Target, a DUF1657 domain-containing protein from Jeotgalibacillus sp. S-D1: MYISGLTIEVNTMKAADIRACLVNLKKVENSLADLSLKTTNIKEKKVYHDSMLTVSEVINDIKDRLIRIEETPVPSKSN

Starting binder, a nanobody of 120 residues: QVQLQESGGGLVQPGGSLRLSCAASGSTFNIIRVGWYRQDPGKGRELVALIAVNGIIRYAGSVKGRFTISRDNAKNTVYLEMSSLKPEDTAVYYCNAKVRVGPGTFEDFWGQGTQVTVSS

This is the structural model for those sequences.
């Protein structure tokens, strides 16, 4: 089912979309970090910080998956 | 900086149990995950178990059902409870912490390792 040239272009587009998603996730992470710093209530501060770290974990997972996508060989008949 | 101190390794018979501890100190506020890895001589480190800040846990297939990872946030300590130990579990076990050091930026910190030997 795979066409070599088309598969390479699809993988490149998928990587670009994932990188765009990472940019947005980093913006969310930064917003949560800022809320944590500005909030004076200790319990609210903890909620924002924990939420920030959860977004950080998602960013880390997506970065790892991006590495695997960029390392994936072009599909072949033995695929 | 994060410092990790492993403990609890030792010699145990097949079928036995051990509990490893990984105590974190220093700038632990930004740890996003803690994991246990193990290494045979001459080989790379392989993931055994990890626990993320959101509570998600993952295990290597070879240890699933026998090992349990857990976390005590008050003590900044992560545990690996190992049961039904087999000779192939013999390795140096390392604790790893992945830490947020900036926006979308992470560093890995490692402990010194603790030896687990499963032998008759």
């Amino acid at each position: 089912m795979y066409i070599s040239g088309l598969t390479i272009e699809v993988n490149t587009m998928k990587a670009a979309d994932i990188r765009a998603c990472l940019v947005n996730l980093k913006k969310v992470e930064n917003s949560l970090a800022d809320l944590s710093l500005k909030t004076t209530n200790i319990k609210e501060k903890k909620v924002y910080h924990d939420s920030m770290l959860t977004v950080s974990e998602v960013i880390n997972d997506i970065k790892d998956r991006l590495i695997r996508i960029e390392e994936t060989p072009v599909p072949s008949k033995s695929n | 900086q994060v410092q990790l101190q492993e403990s609890g390794g030792g010699l145990v018979q097949p079928g036995g149990s051990l509990r490893l501890s990984c105590a974190a100190s220093g700038s632990t506020f930004n740890i996003i995950r803690v994991g246990w890895y193990r290494q045979d001589p001459g080989k790379g480190r392989e993931l055994v178990a990890l626990i993320a800040v959101n509570g998600i846990i993952r295990y290597a297939g070879s240890v699933k059902g026998r090992f349990t990872i857990s976390r005590d946030n008050a003590k900044n300590t992560v545990y690996l409870e190992m049961s039904s130990l087999k000779p192939e579990d013999t390795a140096v076990y390392y604790c790893n912490a992945k830490v947020r050091v900036g926006p979308g930026t992470f560093e890995d910190f490692w402990g010194q390792g603790t030896q687990v030997t499963v032998s008759s």

The site is a helical surface of the target, comprising Lys26, Glu29, Asn30 and much of the stretch from His49 to Asp64. Acidic side chains surround its hydrophobic Met52, Leu53 and Ile59. Numbering is sequential along each chain and follows no antibody scheme.

All structures are models, and each outcome reflects a computed assessment of the interface, with no affinity measured. Every variant mutates the binder and is compared with the parent sequence, the best design up to that point.

## Variant 1: position 98

With arginine in place of Lys98 in CDR3, predicted binding is weaker. The lysine rests against target Asn60, while the arginine hydrogen-bonds to it, and binder Ile32 loses touch with target Leu53. The new bond may not repay that lost packing.

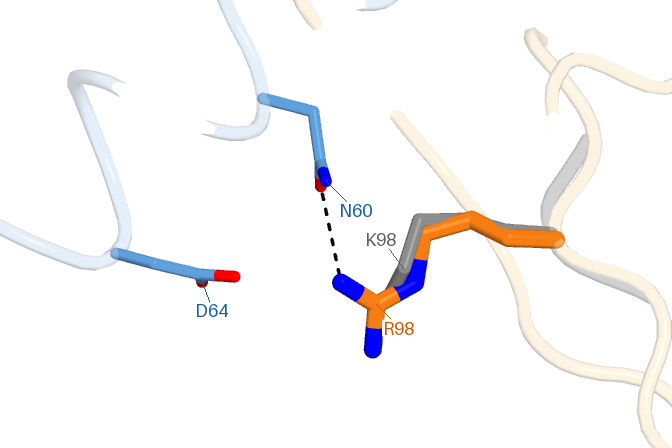
Arginine in place of Lys98 near target Asn60 and Asp64, with the old side chain gray, the new one orange and target residues blue. Here and below, any dashes link polar atoms that lie close in one sampled model; only those that persist from model to model count as bonds in the text.

## Variant 2: positions 31 and 52

Valine in place of Ile31 in CDR1 and aspartate in place of Ala52 in CDR2 are predicted to destabilize the complex greatly. No reliable binding arrangement emerges. Ile31 only grazes target Leu53, but Ala52 lies against target Glu57, so charge repulsion from the aspartate is a plausible contributor.

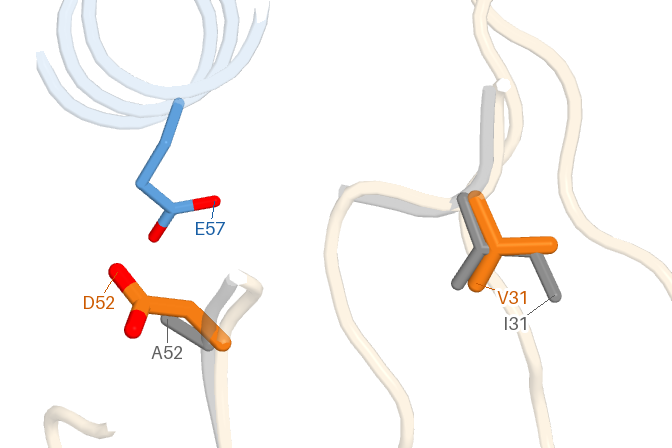
Aspartate in place of Ala52 and valine in place of Ile31, overlaid on the parent's pose, with target Glu57.

## Variant 3: positions 32 and 53

Valine in place of Ile32 in CDR1 and histidine in place of Val53 in CDR2 give stronger predicted binding. The smaller Val32 still meets target Ser56 and Glu57 but gives up Leu53 and Asn60, and binder Arg100 also leaves target Leu53. His53 keeps the old valine's packing on target Leu53 and adds packing and a hydrogen bond with target Asp50. A ring that serves both a hydrophobic and an acidic neighbor could explain the gain, though neither mutation is tested alone. Both enter the parent sequence.

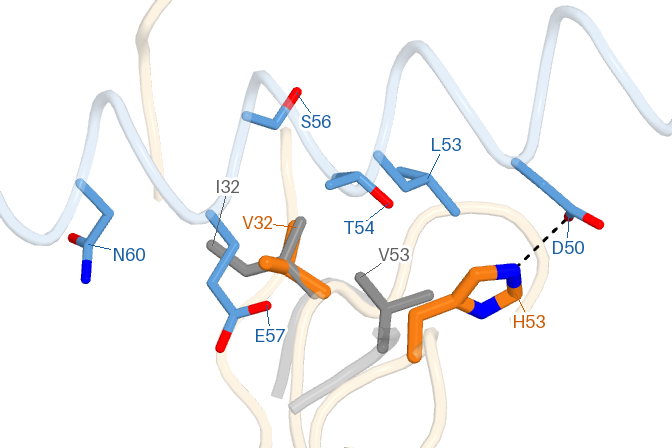
Valine in place of Ile32 and histidine in place of Val53, with target Asp50, Leu53, Ser56 and Glu57.

## Variant 4: positions 33, 52 and 102

This variant has tyrosine in place of Arg33, leucine in place of Ala52 and leucine in place of Gly102, and its predicted binding is much weaker. The model cannot place it with confidence. Tyrosine cannot reproduce the salt bridge from Arg33 to target Asp61, and the leucines add bulk where small residues skim target Glu57 and Glu29.

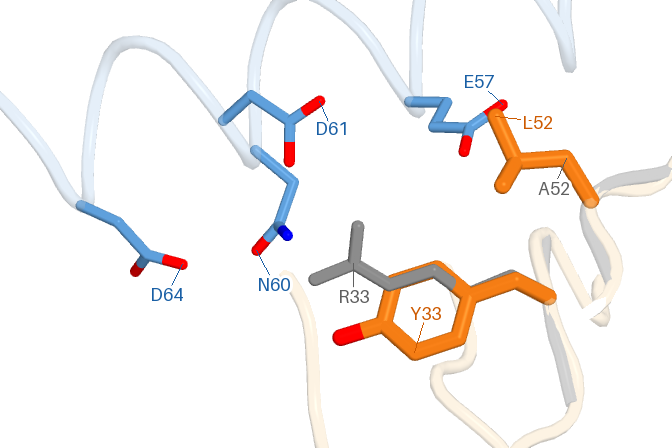
Tyrosine in place of Arg33 and leucine in place of Ala52, overlaid on the parent's pose, with target Glu57, Asp61 and Asp64.

## Variant 5: positions 33, 52 and 102

Threonine in place of Arg33, histidine in place of Ala52 and asparagine in place of Gly102 are predicted to destabilize the complex severely. Again no dependable pose appears. These polar residues also remove the charge facing target Asp61 and enlarge two small side chains, and either effect may be responsible.

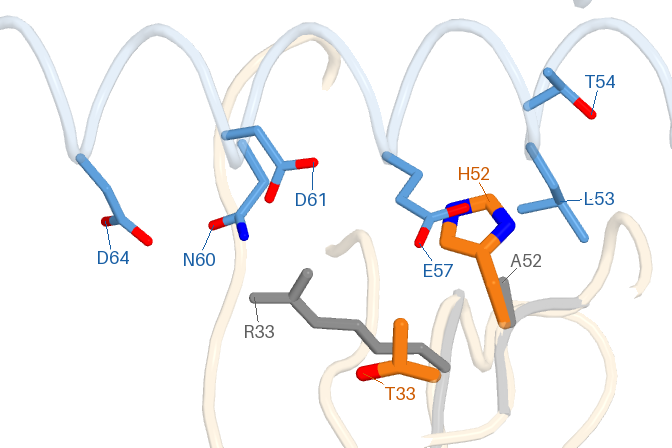
Threonine in place of Arg33 and histidine in place of Ala52, overlaid on the parent's pose, with target Glu57, Asp61 and Asp64.

## Variant 6: positions 29, 33 and 103

With tryptophan in place of Phe29, glutamine in place of Arg33 and arginine in place of Pro103, predicted binding is weaker. The nanobody docks differently. Trp29 keeps neither the packing nor the backbone hydrogen bond that Phe29 makes with target His49. Gln33 bonds to that histidine instead of pairing with target Asp61, and position 103 goes from brushing target Glu29 and Asn30 to brushing Asp61.

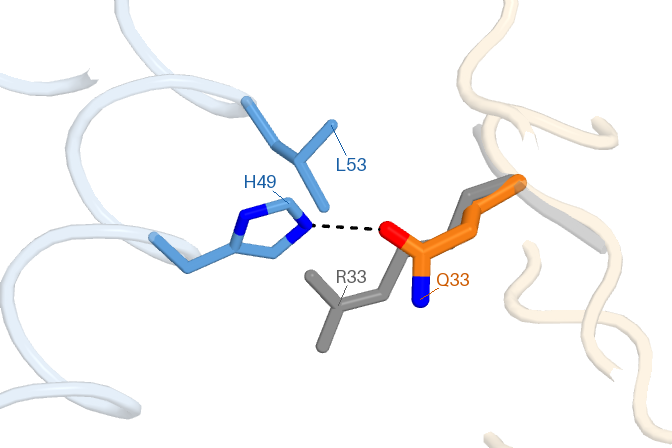
Glutamine in place of Arg33, with the parent overlaid on the variant's pose, near target His49 and Leu53.

## Variant 7: positions 52, 103 and 104

Arginine in place of Ala52, serine in place of Pro103 and glutamine in place of Gly104 are predicted to destabilize the complex. Arg52 gains salt bridges to target Glu57 and Asp61, and Ser103 a hydrogen bond to target Asn30. Gln104 lies against target Lys26 and bonds to Glu29, but the glycine's backbone bond to Lys63 is gone. Elsewhere, binder Arg33 loses target Asp61 and binder Lys98 loses target Asn60, so the new contacts may largely displace existing ones.

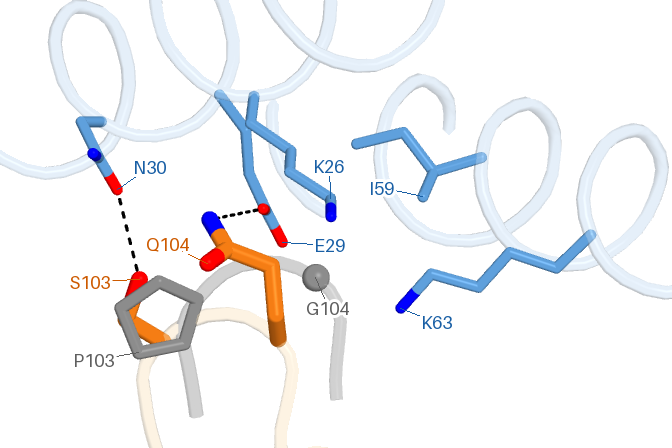
Glutamine in place of Gly104 and serine in place of Pro103, with target Lys26, Glu29, Asn30 and Lys63.

## Variant 8: position 29

Predicted binding is stronger with tyrosine in place of Phe29 in CDR1. Both residues lean on target His49 and hydrogen-bond to it through the backbone. The added hydroxyl may suit this polar surroundings better, but the contacts do not explain the gain. Tyr29 joins the parent sequence.

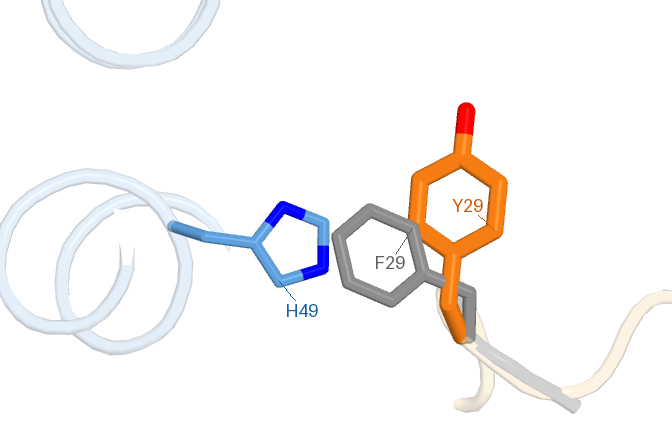
Tyrosine in place of Phe29 beside target His49.

## Variant 9: positions 29, 33 and 53

Proline in place of Tyr29, tyrosine in place of Arg33 and lysine in place of His53 make predicted binding much weaker. The binder adopts another pose, in which Pro29 and Lys53 find no lasting partner, giving up target His49, Asp50 and Leu53. Tyr33 touches target Glu57 but cannot form the salt bridge that Arg33 makes there in the current parent sequence.

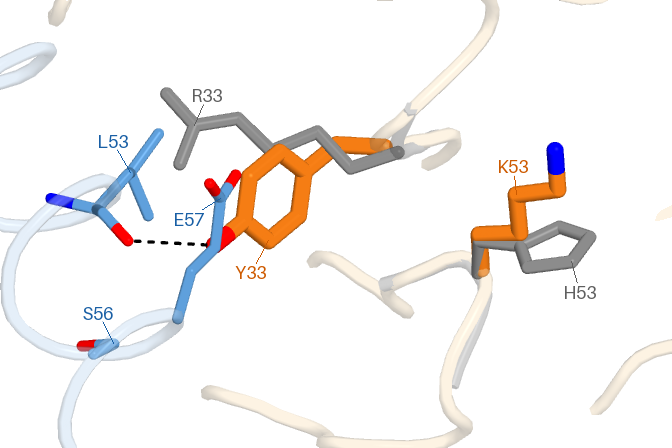
Tyrosine in place of Arg33 and lysine in place of His53, with the parent overlaid on the variant's pose, near target Leu53, Ser56 and Glu57.

## Variant 10: positions 30 and 100

With lysine in place of binder Asn30 and tyrosine in place of Arg100, predicted binding is far weaker. No convincing complex forms in the model. Arg100 lies along target Met52 and pairs with target Glu29, a charge interaction that tyrosine lacks. The lysine adds length and charge where asparagine lightly touches target His49, Met52 and Leu53. The cause remains unresolved.

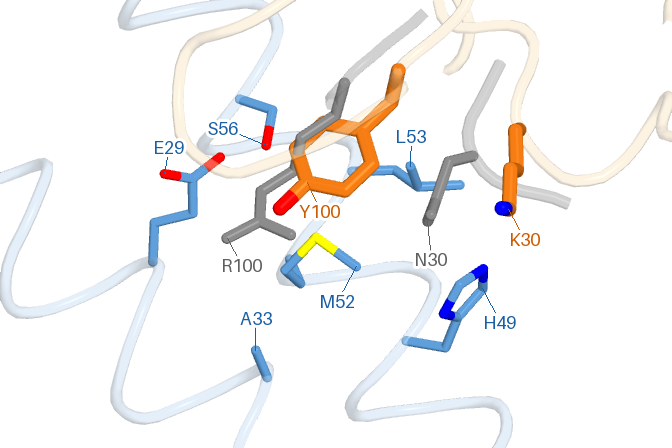
Tyrosine in place of Arg100 and lysine in place of binder Asn30, with target Glu29, His49, Met52 and Leu53.

## Variant 11: positions 98, 100 and 103

Serine in place of Lys98, tyrosine in place of Arg100 and valine in place of Pro103 are predicted to destabilize the complex greatly. Tyr100 trades the salt bridge with target Glu29 for a hydrogen bond and spreads across Met52, Leu53 and Ser56, while Val103 meets target Lys26, Glu29 and Lys63. However, the pose shifts, Ser98 lets go of target Asn60, and binder His53 bonds to target Thr54 instead of Asp50. Broader packing in one loop apparently need not help the whole interface.

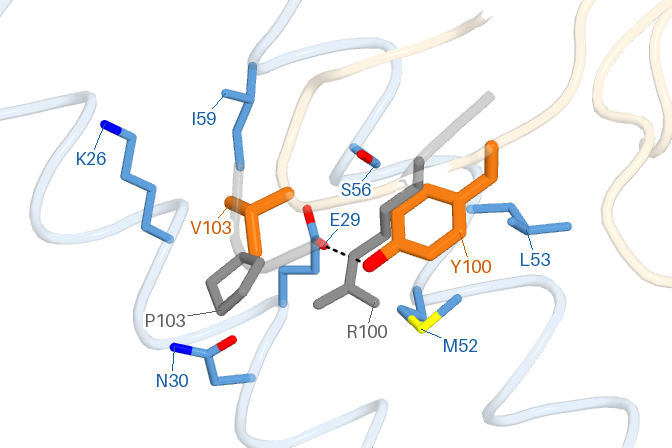
Tyrosine in place of Arg100 and valine in place of Pro103, with target Lys26, Glu29, Met52, Leu53 and Ser56.

## Variant 12: positions 100, 104 and 106

Serine in place of Arg100, alanine in place of Gly104 and tyrosine in place of Phe106, all in CDR3, are predicted to stabilize the complex. The pose shifts, and Ser100 holds no persistent contact. Tyr106 hydrogen-bonds to target Glu29 and retains the phenylalanine's packing on Ser56 and Asn60, though not Ile59. Ala104 keeps the backbone bond to target Glu29, loses the one to Lys63 and nestles against Lys26. Binder Asn30 bonds to target His49.

The tyrosine hydroxyl may take over from Arg100 as a partner for the glutamate, but no mutation is isolated. All three enter the parent sequence.

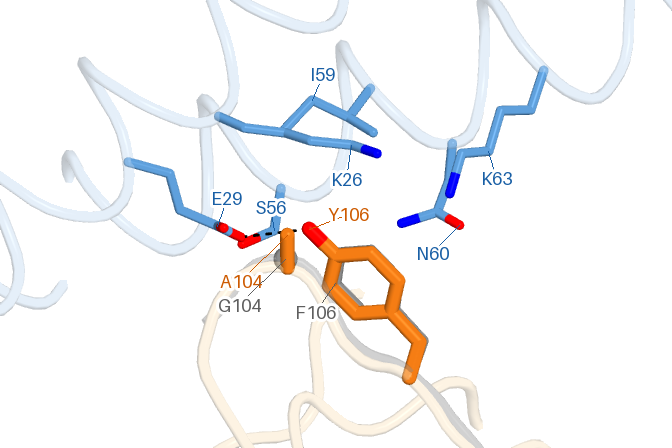
Tyrosine in place of Phe106 and alanine in place of Gly104, with the parent overlaid on the variant's pose, near target Lys26, Glu29, Ser56 and Asn60.

## Variant 13: positions 53 and 104

Predicted binding is much weaker with tyrosine in place of His53 and lysine in place of Ala104. The binder's placement becomes uncertain. The longer tyrosine may be unable to match the histidine's bond to target Asp50, and the lysine brings positive charge to where alanine touches target Lys26.

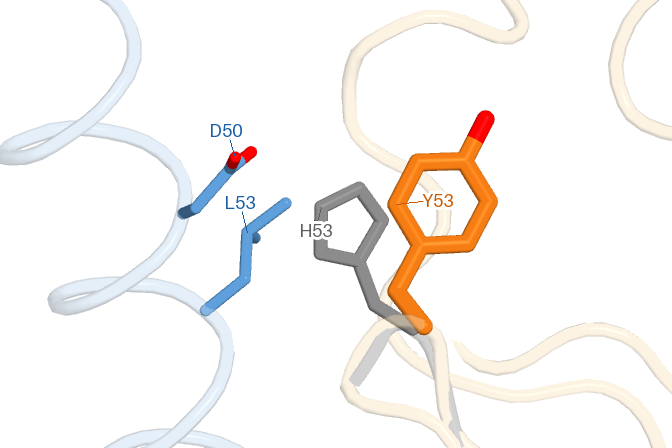
Tyrosine in place of His53, overlaid on the parent's pose, with target Asp50 and Leu53.

## Variant 14: positions 29 and 32

Leucine in place of Tyr29 and alanine in place of Val32 are predicted to destabilize the complex sharply. The model offers no trustworthy pose. The mutations remove the ring at target His49 and shorten the side chain against target Ser56 and Glu57, probably leaving CDR1 with too little packing.

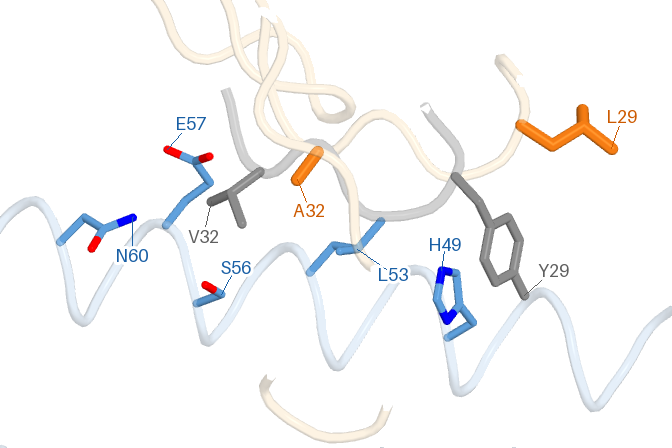
Alanine in place of Val32 and leucine in place of Tyr29, with target His49, Ser56 and Glu57.

## Variant 15: positions 30 and 98

With aspartate in place of binder Asn30 and isoleucine in place of Lys98, predicted binding is far weaker. No clear binding mode remains. The parent's asparagine bonds to target His49, and its lysine lies against target Asn60. Both mutations make the binder more negative, which likely suits this acidic site poorly.

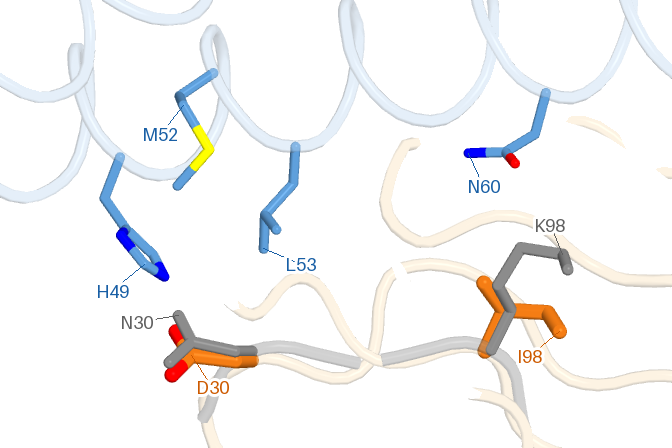
Aspartate in place of binder Asn30 and isoleucine in place of Lys98, overlaid on the parent's pose, with target His49 and Asn60.

## Variant 16: position 106

Aspartate in place of Tyr106 makes predicted binding much weaker. This mutation alone is enough to leave the pose undetermined. It removes the ring covering target Ser56 and Asn60 and replaces a hydrogen-bond donor to target Glu29 with a like charge. Lost packing and repulsion may both contribute.

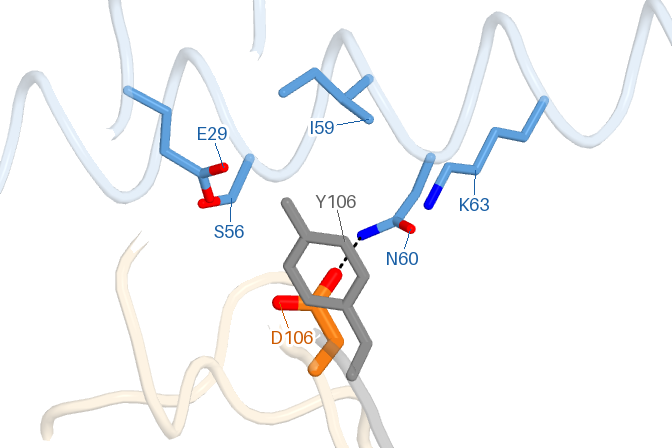
Aspartate in place of Tyr106, with target Glu29, Ser56 and Asn60.

## Variant 17: positions 31, 33 and 106

Valine in place of Ile31, proline in place of Arg33 and asparagine in place of Tyr106 are predicted to destabilize the complex severely. The docking is again unreliable. Ile31 has only a glancing contact with target Leu53, so the likelier causes are losing the Arg33 salt bridges, now to target Glu57 and Asp64, and the ring and reach of Tyr106.

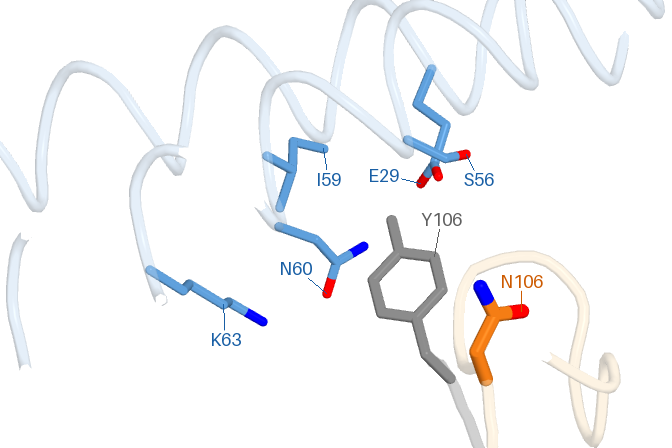
Asparagine in place of Tyr106, overlaid on the parent's pose, with target Glu29, Ser56 and Asn60.

## Variant 18: positions 29 and 103

With arginine in place of Tyr29 and serine in place of Pro103, predicted binding is much weaker. The model settles on no credible arrangement. Arginine may be a poor substitute for the ring against target His49. Pro103 scarcely reaches target Glu29 and Asn30, but replacing it could loosen CDR3.

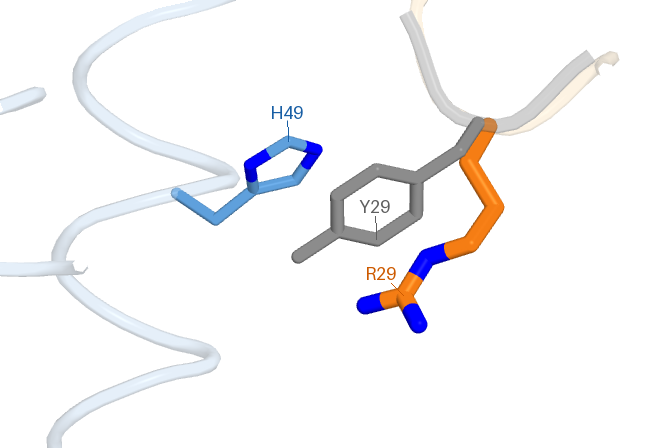
Arginine in place of Tyr29 beside target His49.

## What this target wants

The best design overall is variant 12: QVQLQESGGGLVQPGGSLRLSCAASGSTYNIVRVGWYRQDPGKGRELVALIAHNGIIRYAGSVKGRFTISRDNAKNTVYLEMSSLKPEDTAVYYCNAKVSVGPATYEDFWGQGTQVTVSS

It differs from the start at Tyr29, Val32, His53, Ser100, Ala104 and Tyr106. Its predicted binding is much stronger, and its interface is modelled with confidence.

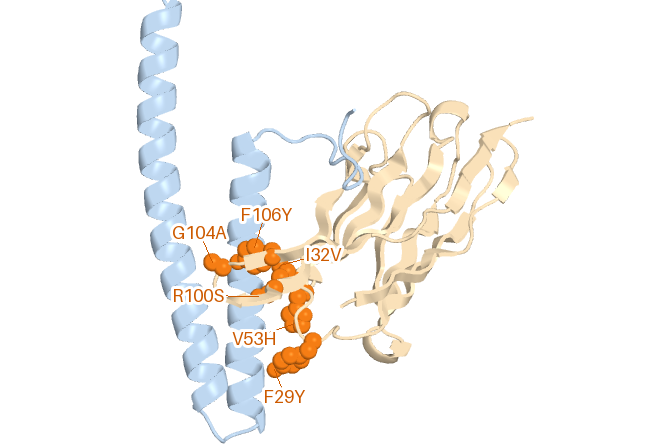
The final complex, with the target pale blue, the binder pale orange and side chains that differ from the start as orange spheres.

The predictions favor tyrosine at binder position 29, against target His49, and at 106, where the ring covers target Ser56 and Asn60 and the hydroxyl can reach Glu29. They also favor lysine over arginine at 98, beside target Asn60. Single mutations support these three preferences.

The other preferences rest on combined mutations or modelled contacts. Binder His53 offers a polar ring to target Asp50 and Leu53, binder Asn30 bonds to target His49, and binder Val32 supplies compact packing on target Ser56 and Glu57. Positive charge suits the target's acidic patch, with binder Arg33 pairing with Glu57 and Asp64 and the unmutated binder Arg58 with Asp61. Small residues are favored at binder positions 52 and 104, against target Glu57 and Lys26, and position 100 can do without its salt bridge when Ala104 and Tyr106 accompany serine there.

The predictions argue against placing acidic residues opposite the target's carboxylates, removing Arg33, enlarging Ala52 or giving up the rings at binder positions 29, 53 and 106. They favor modest substitutions that preserve these contacts over larger ones that gain local partners at their expense.